# Nanobody design against an alphaproteobacterial response regulator

Target, a response regulator from Alphaproteobacteria (possibly one domain of it): MAKILLVEDDPRIASFVTRGLKAEGHMLDIAGNGQTAMAMMRKADYPLVILDRMLPDFDGVTVCRQMRSENITARVLMLTARDA

Starting nanobody (VHH): DVQLVESGGGLVQPGGSLRLSCAASGRTVSSYAVGWFRQAPGKAREFVVAILADGDTFDAVSLEGRFTISRDNAKNTVYLQINSLRPEDTAVYYCASDGGREYYAFNFEPGYDYWGQGTLVTVSS

Co-folded model of the target and the binder:
């Protein structure tokens, strides 16, 4: 059982992902923007971060590069909407 | 039927450059994600870089910006420019395209449904 961080501002997408992950027995924290996500990652270890490319404050690529510059080694799974 | 054909692989010297092509048929490359992956001998296939339908690009940070993707819509072709080649870049390079799902992972092999046969890049030691 691993704690996953979902970085997603759209509540419909967040709800969909949350239901799938809880069905698989994973614990989930949710951040609605990149700045909140970084703060949470500084406080806890997440083996997996699910990161929307389109966030209200940063693009997800920027968050990923910031994670690496701070030596946060979580696996990152980058999500996108087909018609963003 | 979607087909992707890679070309441009070959033998290069360390420090050199190479441009790979991914020619697509059966879909318009500007309407889908196209990604490049590579598989070195004895290793798992790994993500290199992708271009999304909107033109945004995402590369693997570990590759230090040496890999650049571009798209020529008139030729329905995606290119991978590889600079400052190193022996560890020796691999079969594959292009791939997403399956049209509403939401998908673009830096991860299962996010892609269509795959080319690969083109071999060998960097001499």
């Amino acid at each position: 059982m691993a704690k996953i961080l979902l970085v997603e501002d759209d509540p419909r997408i967040a709800s969909f992902v949350t239901r799938g992950l809880k069905a698989e027995g994973h614990m989930l924290d949710i951040a609605g923007n990149g700045q909140t996500a970084m703060a949470m990652m500084r406080k806890a270890d997440y083996p997996l971060v699910i990161l929307d490319r389109m966030l209200p404050d940063f693009d997800g690529v920027t968050v990923c590069r910031q994670m690496r510059s701070e030596n946060i080694t979580a696996r990152v799974l980058m999500l996108t909407a087909r018609d963003a | 039927d979607v087909q992707l054909v890679e070309s441009g692989g070959g033998l290069v010297q360390p420090g050199g450059s190479l441009r790979l092509s991914c020619a697509a048929s059966g879909r318009t490359v500007s309407s889908y994600a196209v990604g490049w992956f590579r598989q070195a001998p004895g290793k798992a296939r790994e993500f290199v870089v992708a271009i999304l339908a909107d033109g945004d690009t995402f590369d693997a940070v570990s590759l230090e910006g040496r890999f650049t993707i571009s798209r020529d819509n008139a030729k329905n072709t995606v290119y991978l420019q590889i600079n400052s080649l190193r022996p560890e870049d020796t691999a079969v390079y594959y292009c791939a395209s997403d399956g049209g799902r509403e939401y998908y992972a673009f830096n991860f092999e299962p996010g892609y449904d269509y795959w080319g046969q690969g083109t071999l890049v060998t960097v001499s030691s």

The site centres on the target strand running from V76 to A81, followed by R82 in a loop. The binder's CDR3 lies along this stretch, pairing its backbone with target M78, T80 and R82 and adding side-chain contacts from Y103 through F108. CDR2 meets target R53, V61, R65 and M78, while CDR1 rests against R82.

All structures and binding outcomes here are computed predictions, and none comes from an experiment. Numbering is sequential along each chain and follows no antibody scheme. Every mutation is in the binder, and each variant is compared with the parent sequence, meaning the best design up to that point.

## 1. R101->Y

With R101->Y in CDR3, predicted binding is much weaker. The arginine only grazes target R82, yet the tyrosine variant cannot be placed reliably on the target. So slight a contact does not explain the loss; an effect on the shape of CDR3 is one possibility.

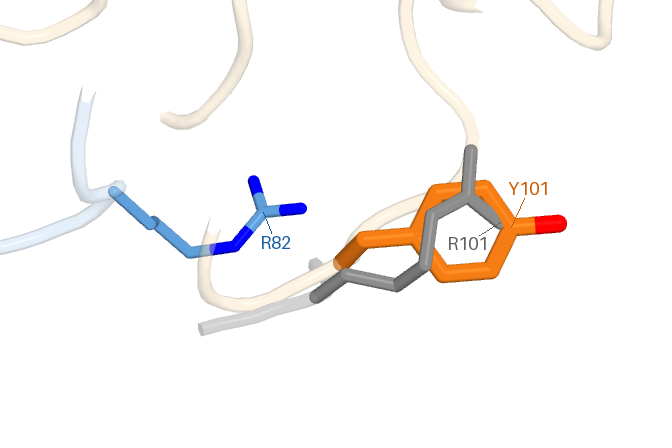
R101->Y near target R82, with the old side chain in gray, the new one in orange and the target in blue. Dashes in these pictures mark polar contacts in a single prediction; some don't hold up in repeat predictions, and the text doesn't count them.

## 2. D59->N

The CDR2 mutation D59->N leaves predicted binding about the same. Binder D59 forms a salt bridge with target R65, whereas the similarly sized but neutral asparagine makes no consistent contact. This charge pair appears to contribute little. With no gain, the parent sequence stays as it is.

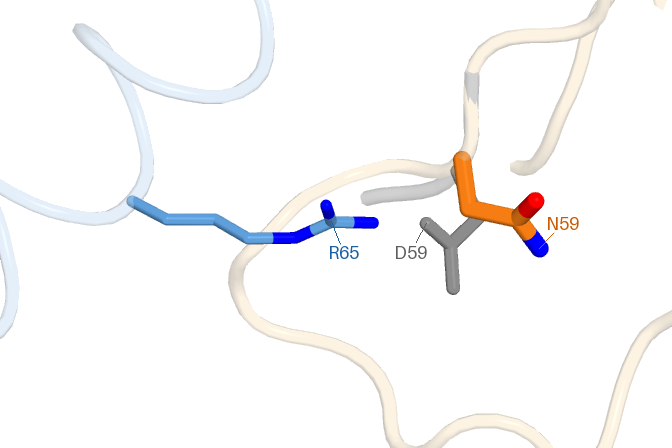
Binder mutation D59->N beside target R65.

## 3. F106->T

Predicted binding becomes far weaker with F106->T in CDR3. The phenylalanine sits against target R53, M78, L79 and T80, and its backbone hydrogen-bonds to that of M78. With threonine, the complex has no dependable arrangement. A small, polar side chain probably cannot cover the surface that the ring occupies.

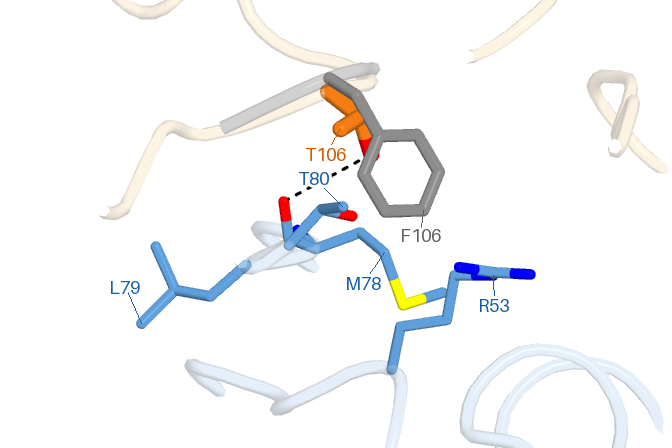
F106->T with target R53, M78, L79 and T80.

## 4. E102->S

E102->S, in CDR3, makes no appreciable difference to predicted binding and is not kept. Glutamate and serine form the same backbone-to-backbone hydrogen bond with target R82. The contact runs through the main chain, which likely explains why the side chain can lose both length and charge.

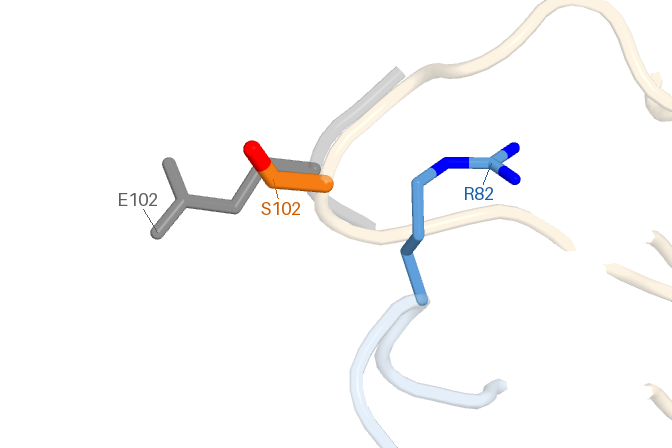
E102->S next to target R82.

## 5. Y103->F

The CDR3 variant Y103->F has much weaker predicted binding. Tyrosine lies against target I13 and A81, and although phenylalanine retains the ring, the binder's position becomes uncertain. The hydroxyl is the only chemical difference, but no hydrogen bond from it to the target is seen, so the contacts leave this result unexplained.

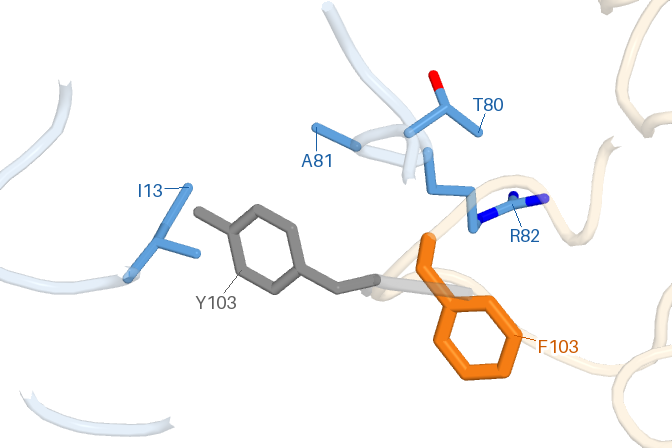
Y103->F overlaid on the parent's pose, with target I13, T80, A81 and R82.

## 6. Y32->K

In CDR1, Y32->K weakens predicted binding. The tyrosine rests on target R82, and the lysine variant has no well-defined binding mode. An aromatic ring offers a flat face for an arginine to lie against, and losing that face is a plausible cause.

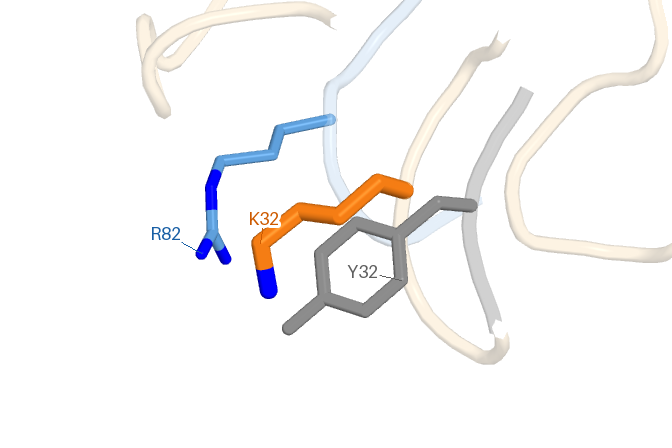
Y32->K beside target R82.

## 7. N107->I

Predicted binding is much weaker after N107->I in CDR3. Asparagine hydrogen-bonds to the target backbone at V76 and M78 and also nestles against M78. The isoleucine variant cannot be positioned with confidence. Its side chain is similar in size but has no donor or acceptor, suggesting that the amide helps fasten CDR3 to the strand.

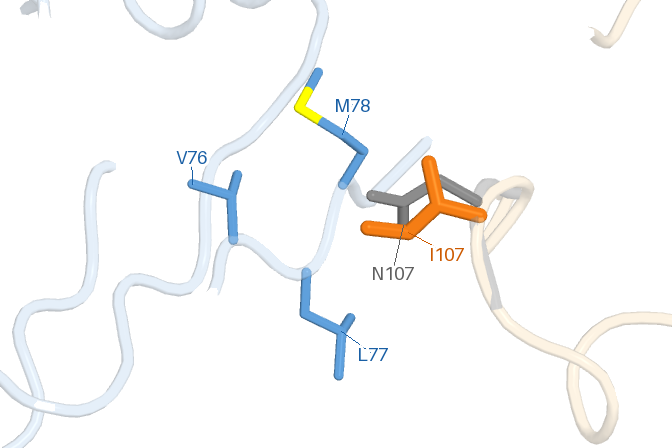
N107->I superimposed on the parent's pose, with target V76, L77 and M78.

## 8. A105->V

A105->V in CDR3 gives stronger predicted binding, and this variant becomes the parent sequence. Both residues touch target L77. Valine's extra methyl groups may fit the leucine more closely, and its branched shape favors the extended backbone of a strand. Either effect could account for the gain, which comes despite the loss of a backbone hydrogen bond between binder S31 and target R82.

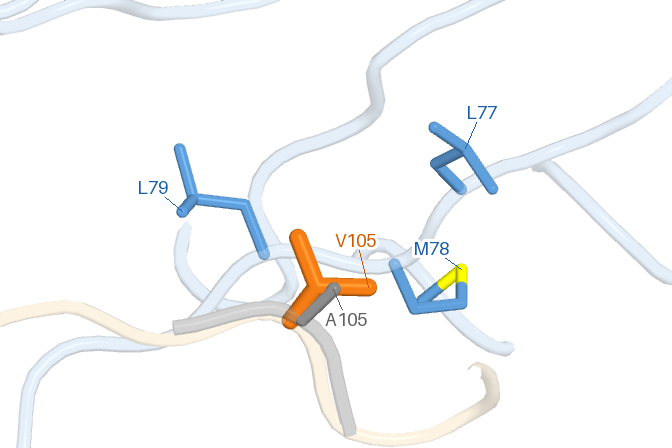
A105->V alongside target L77, M78 and L79.

## 9. F106->Y

With F106->Y in CDR3, predicted binding is far weaker. Phenylalanine's contacts with target R53, M78, L79 and T80 give way to a complex with no trustworthy geometry. Tyrosine adds only a hydroxyl, so the site may lack room for it, or may bury it without a hydrogen-bonding partner.

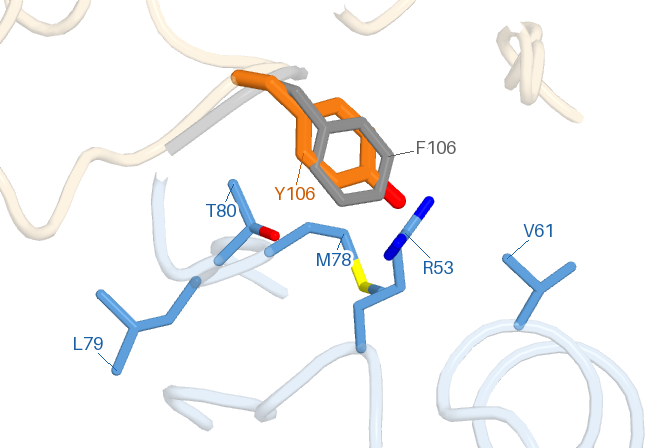
F106->Y among target R53, V61, M78, L79 and T80.

## 10. Y104->Q

The CDR3 mutation Y104->Q results in weaker predicted binding. Glutamine preserves the main-chain hydrogen bond with target T80 but loses tyrosine's packing against T80 and R82. A backbone hydrogen bond between binder R101 and target R82 also disappears. A flexible polar chain seems a poor substitute for the broad ring.

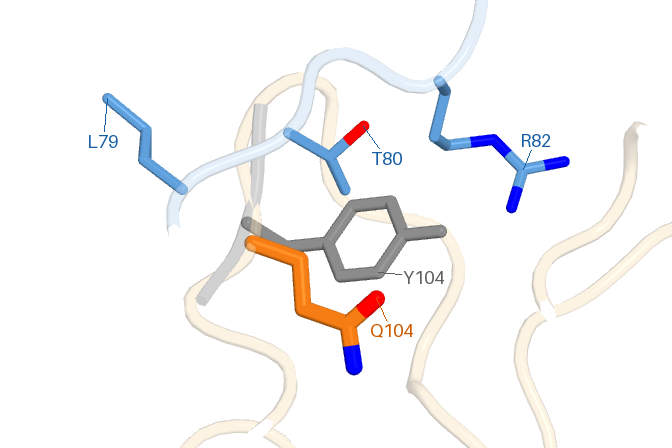
Y104->Q with target L79, T80 and R82.

## 11. Y104->L

Y104->L also makes predicted binding weaker. Leucine keeps the backbone bond to target T80 without reproducing the ring's contacts with T80 and R82, and binder F106 loses touch with target L79. Since polar and aliphatic replacements both fall short, tyrosine's shape and reach probably matter more than hydrophobicity alone.

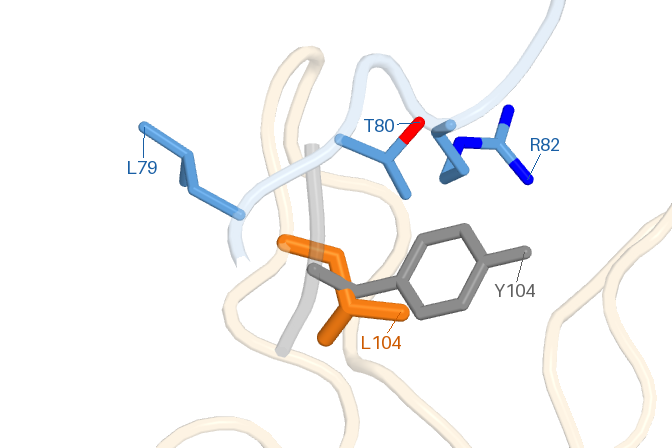
Y104->L with target L79, T80 and R82.

## 12. Y32->D

For Y32->D in CDR1, predicted binding is much weaker. The ring that lay on target R82 is gone, and no convincing placement of the binder emerges. Aspartate could in principle pair with arginine, but neither it nor lysine can replace Y32. That points to lost aromatic packing more than to the sign of the charge.

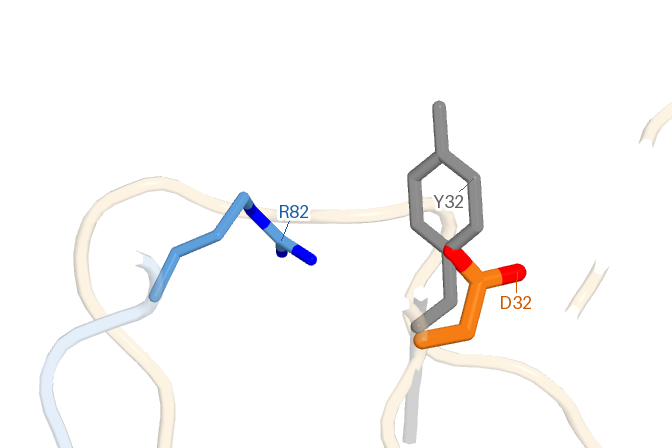
Y32->D overlaid on the parent's pose, near target R82.

## 13. D56->Y

Predicted binding is stronger with D56->Y in CDR2, which joins A105->V in the parent sequence. Aspartate forms a salt bridge with target R53. Tyrosine instead lies against target R53 and D59 and hydrogen-bonds to that same D59, while binder L52 gains a contact with target T80. The wider contact apparently outweighs the lost salt bridge, perhaps because binder D54 still supplies a negative partner for R53.

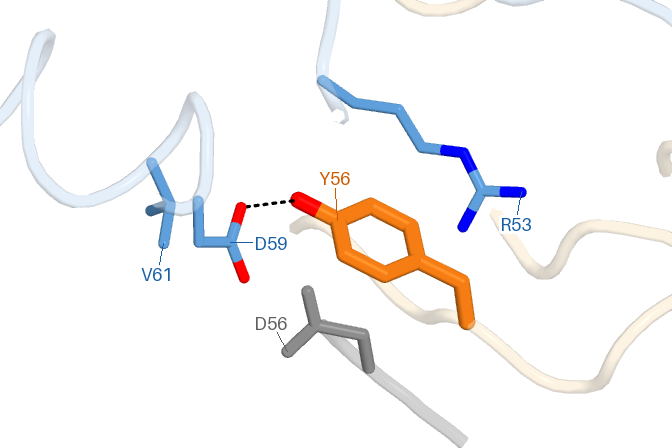
D56->Y with target R53, D59 and V61.

## 14. F106->M

F106->M in CDR3 leaves predicted binding much weaker. Methionine retains the backbone hydrogen bond and packing with target M78, but no longer meets R53, L79 or T80. Taken with the threonine and tyrosine variants, this suggests that the site calls for a flat, nonpolar ring of phenylalanine's size.

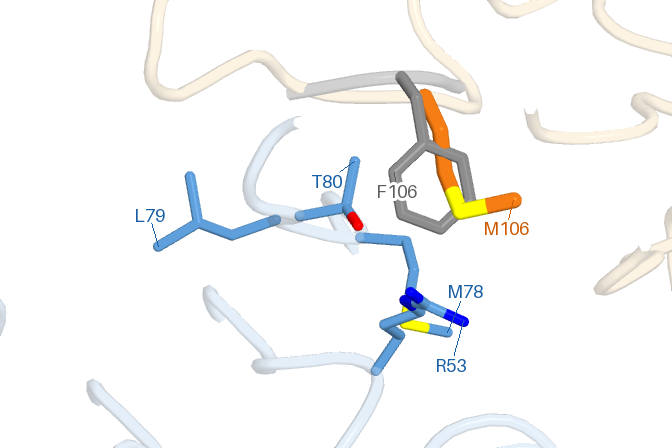
F106->M beside target R53, M78, L79 and T80.

## 15. Y56->N

The CDR2 variant Y56->N shows far weaker predicted binding, so tyrosine stays. Asparagine only brushes target R53 and loses both the packing and the hydrogen bond with target D59. It has neither tyrosine's reach nor the original aspartate's charge, which probably leaves it little means of engaging this patch.

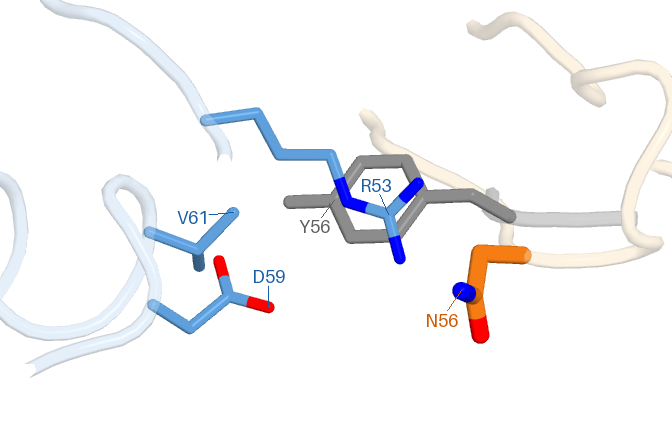
Y56->N with target R53, D59 and V61.

## 16. N107->W

After N107->W in CDR3, predicted binding is much weaker. In the parent, asparagine hydrogen-bonds to the backbone of target V76 and M78 and fits against L77 and M78. With tryptophan, where the binder sits is unclear. Like isoleucine, it cannot reproduce the amide's hydrogen bonds, the likely shared cause, and its bulk may also crowd the strand.

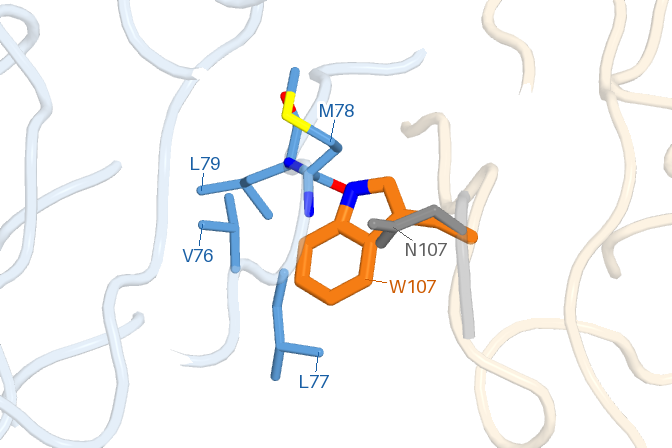
N107->W superimposed on the parent's pose, with target V76, L77, M78 and L79.

## The resulting design

The best design carries D56->Y/A105->V: DVQLVESGGGLVQPGGSLRLSCAASGRTVSSYAVGWFRQAPGKAREFVVAILADGYTFDAVSLEGRFTISRDNAKNTVYLQINSLRPEDTAVYYCASDGGREYYVFNFEPGYDYWGQGTLVTVSS

Its predicted binding is much stronger than that of the starting nanobody, although the modelled interface is only moderately confident. CDR3 still follows the target strand, with Y103 contacting target F16 as well as I13 and A81. Target R82 forms a salt bridge with binder D98 and hydrogen bonds with the backbone of G100, R101 and E102.

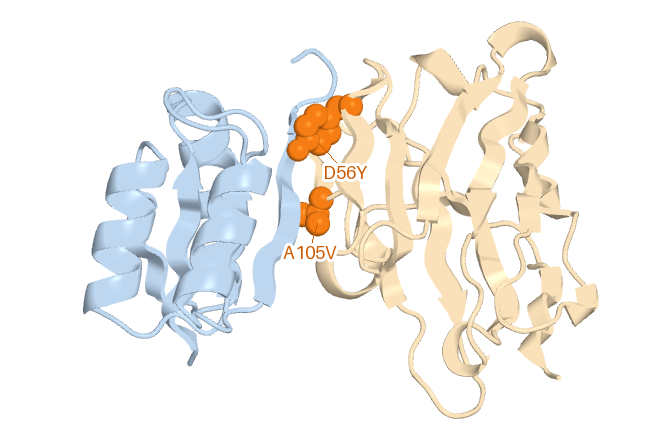
The whole final complex, with the target in pale blue, the binder in pale orange and the side chains of Y56 and V105 as orange spheres.

## What this target wants from a binder

The predictions favor a CDR3 that pairs its backbone with target M78, T80 and R82 and supports that pairing with closely fitting side chains. Binder position 106 prefers phenylalanine over threonine, methionine and even tyrosine. Position 107 prefers asparagine, whose small amide can bond to the target backbone, over hydrophobic replacements. Tyrosine is favored at 103 and 104, and valine over alanine at 105, opposite target L77.

Around the target's arginines, the predictions favor aromatic surfaces: binder Y104 against R82, and Y56 against R53, where it also hydrogen-bonds to target D59 while binder D54 keeps a salt bridge to R53. Tyrosine is likewise preferred to either charge at binder position 32. Binder positions 59 and 102 accept the neutral polar residues tried, without benefit.

The changes to avoid, on these predictions, are those that remove the rings at 32, 56, 104 or 106, or the amide at 107. Apparently harmless mutations also need caution, since adding a hydroxyl at 106, removing one at 103 and replacing the lightly contacting R101 with tyrosine each make predicted binding much weaker.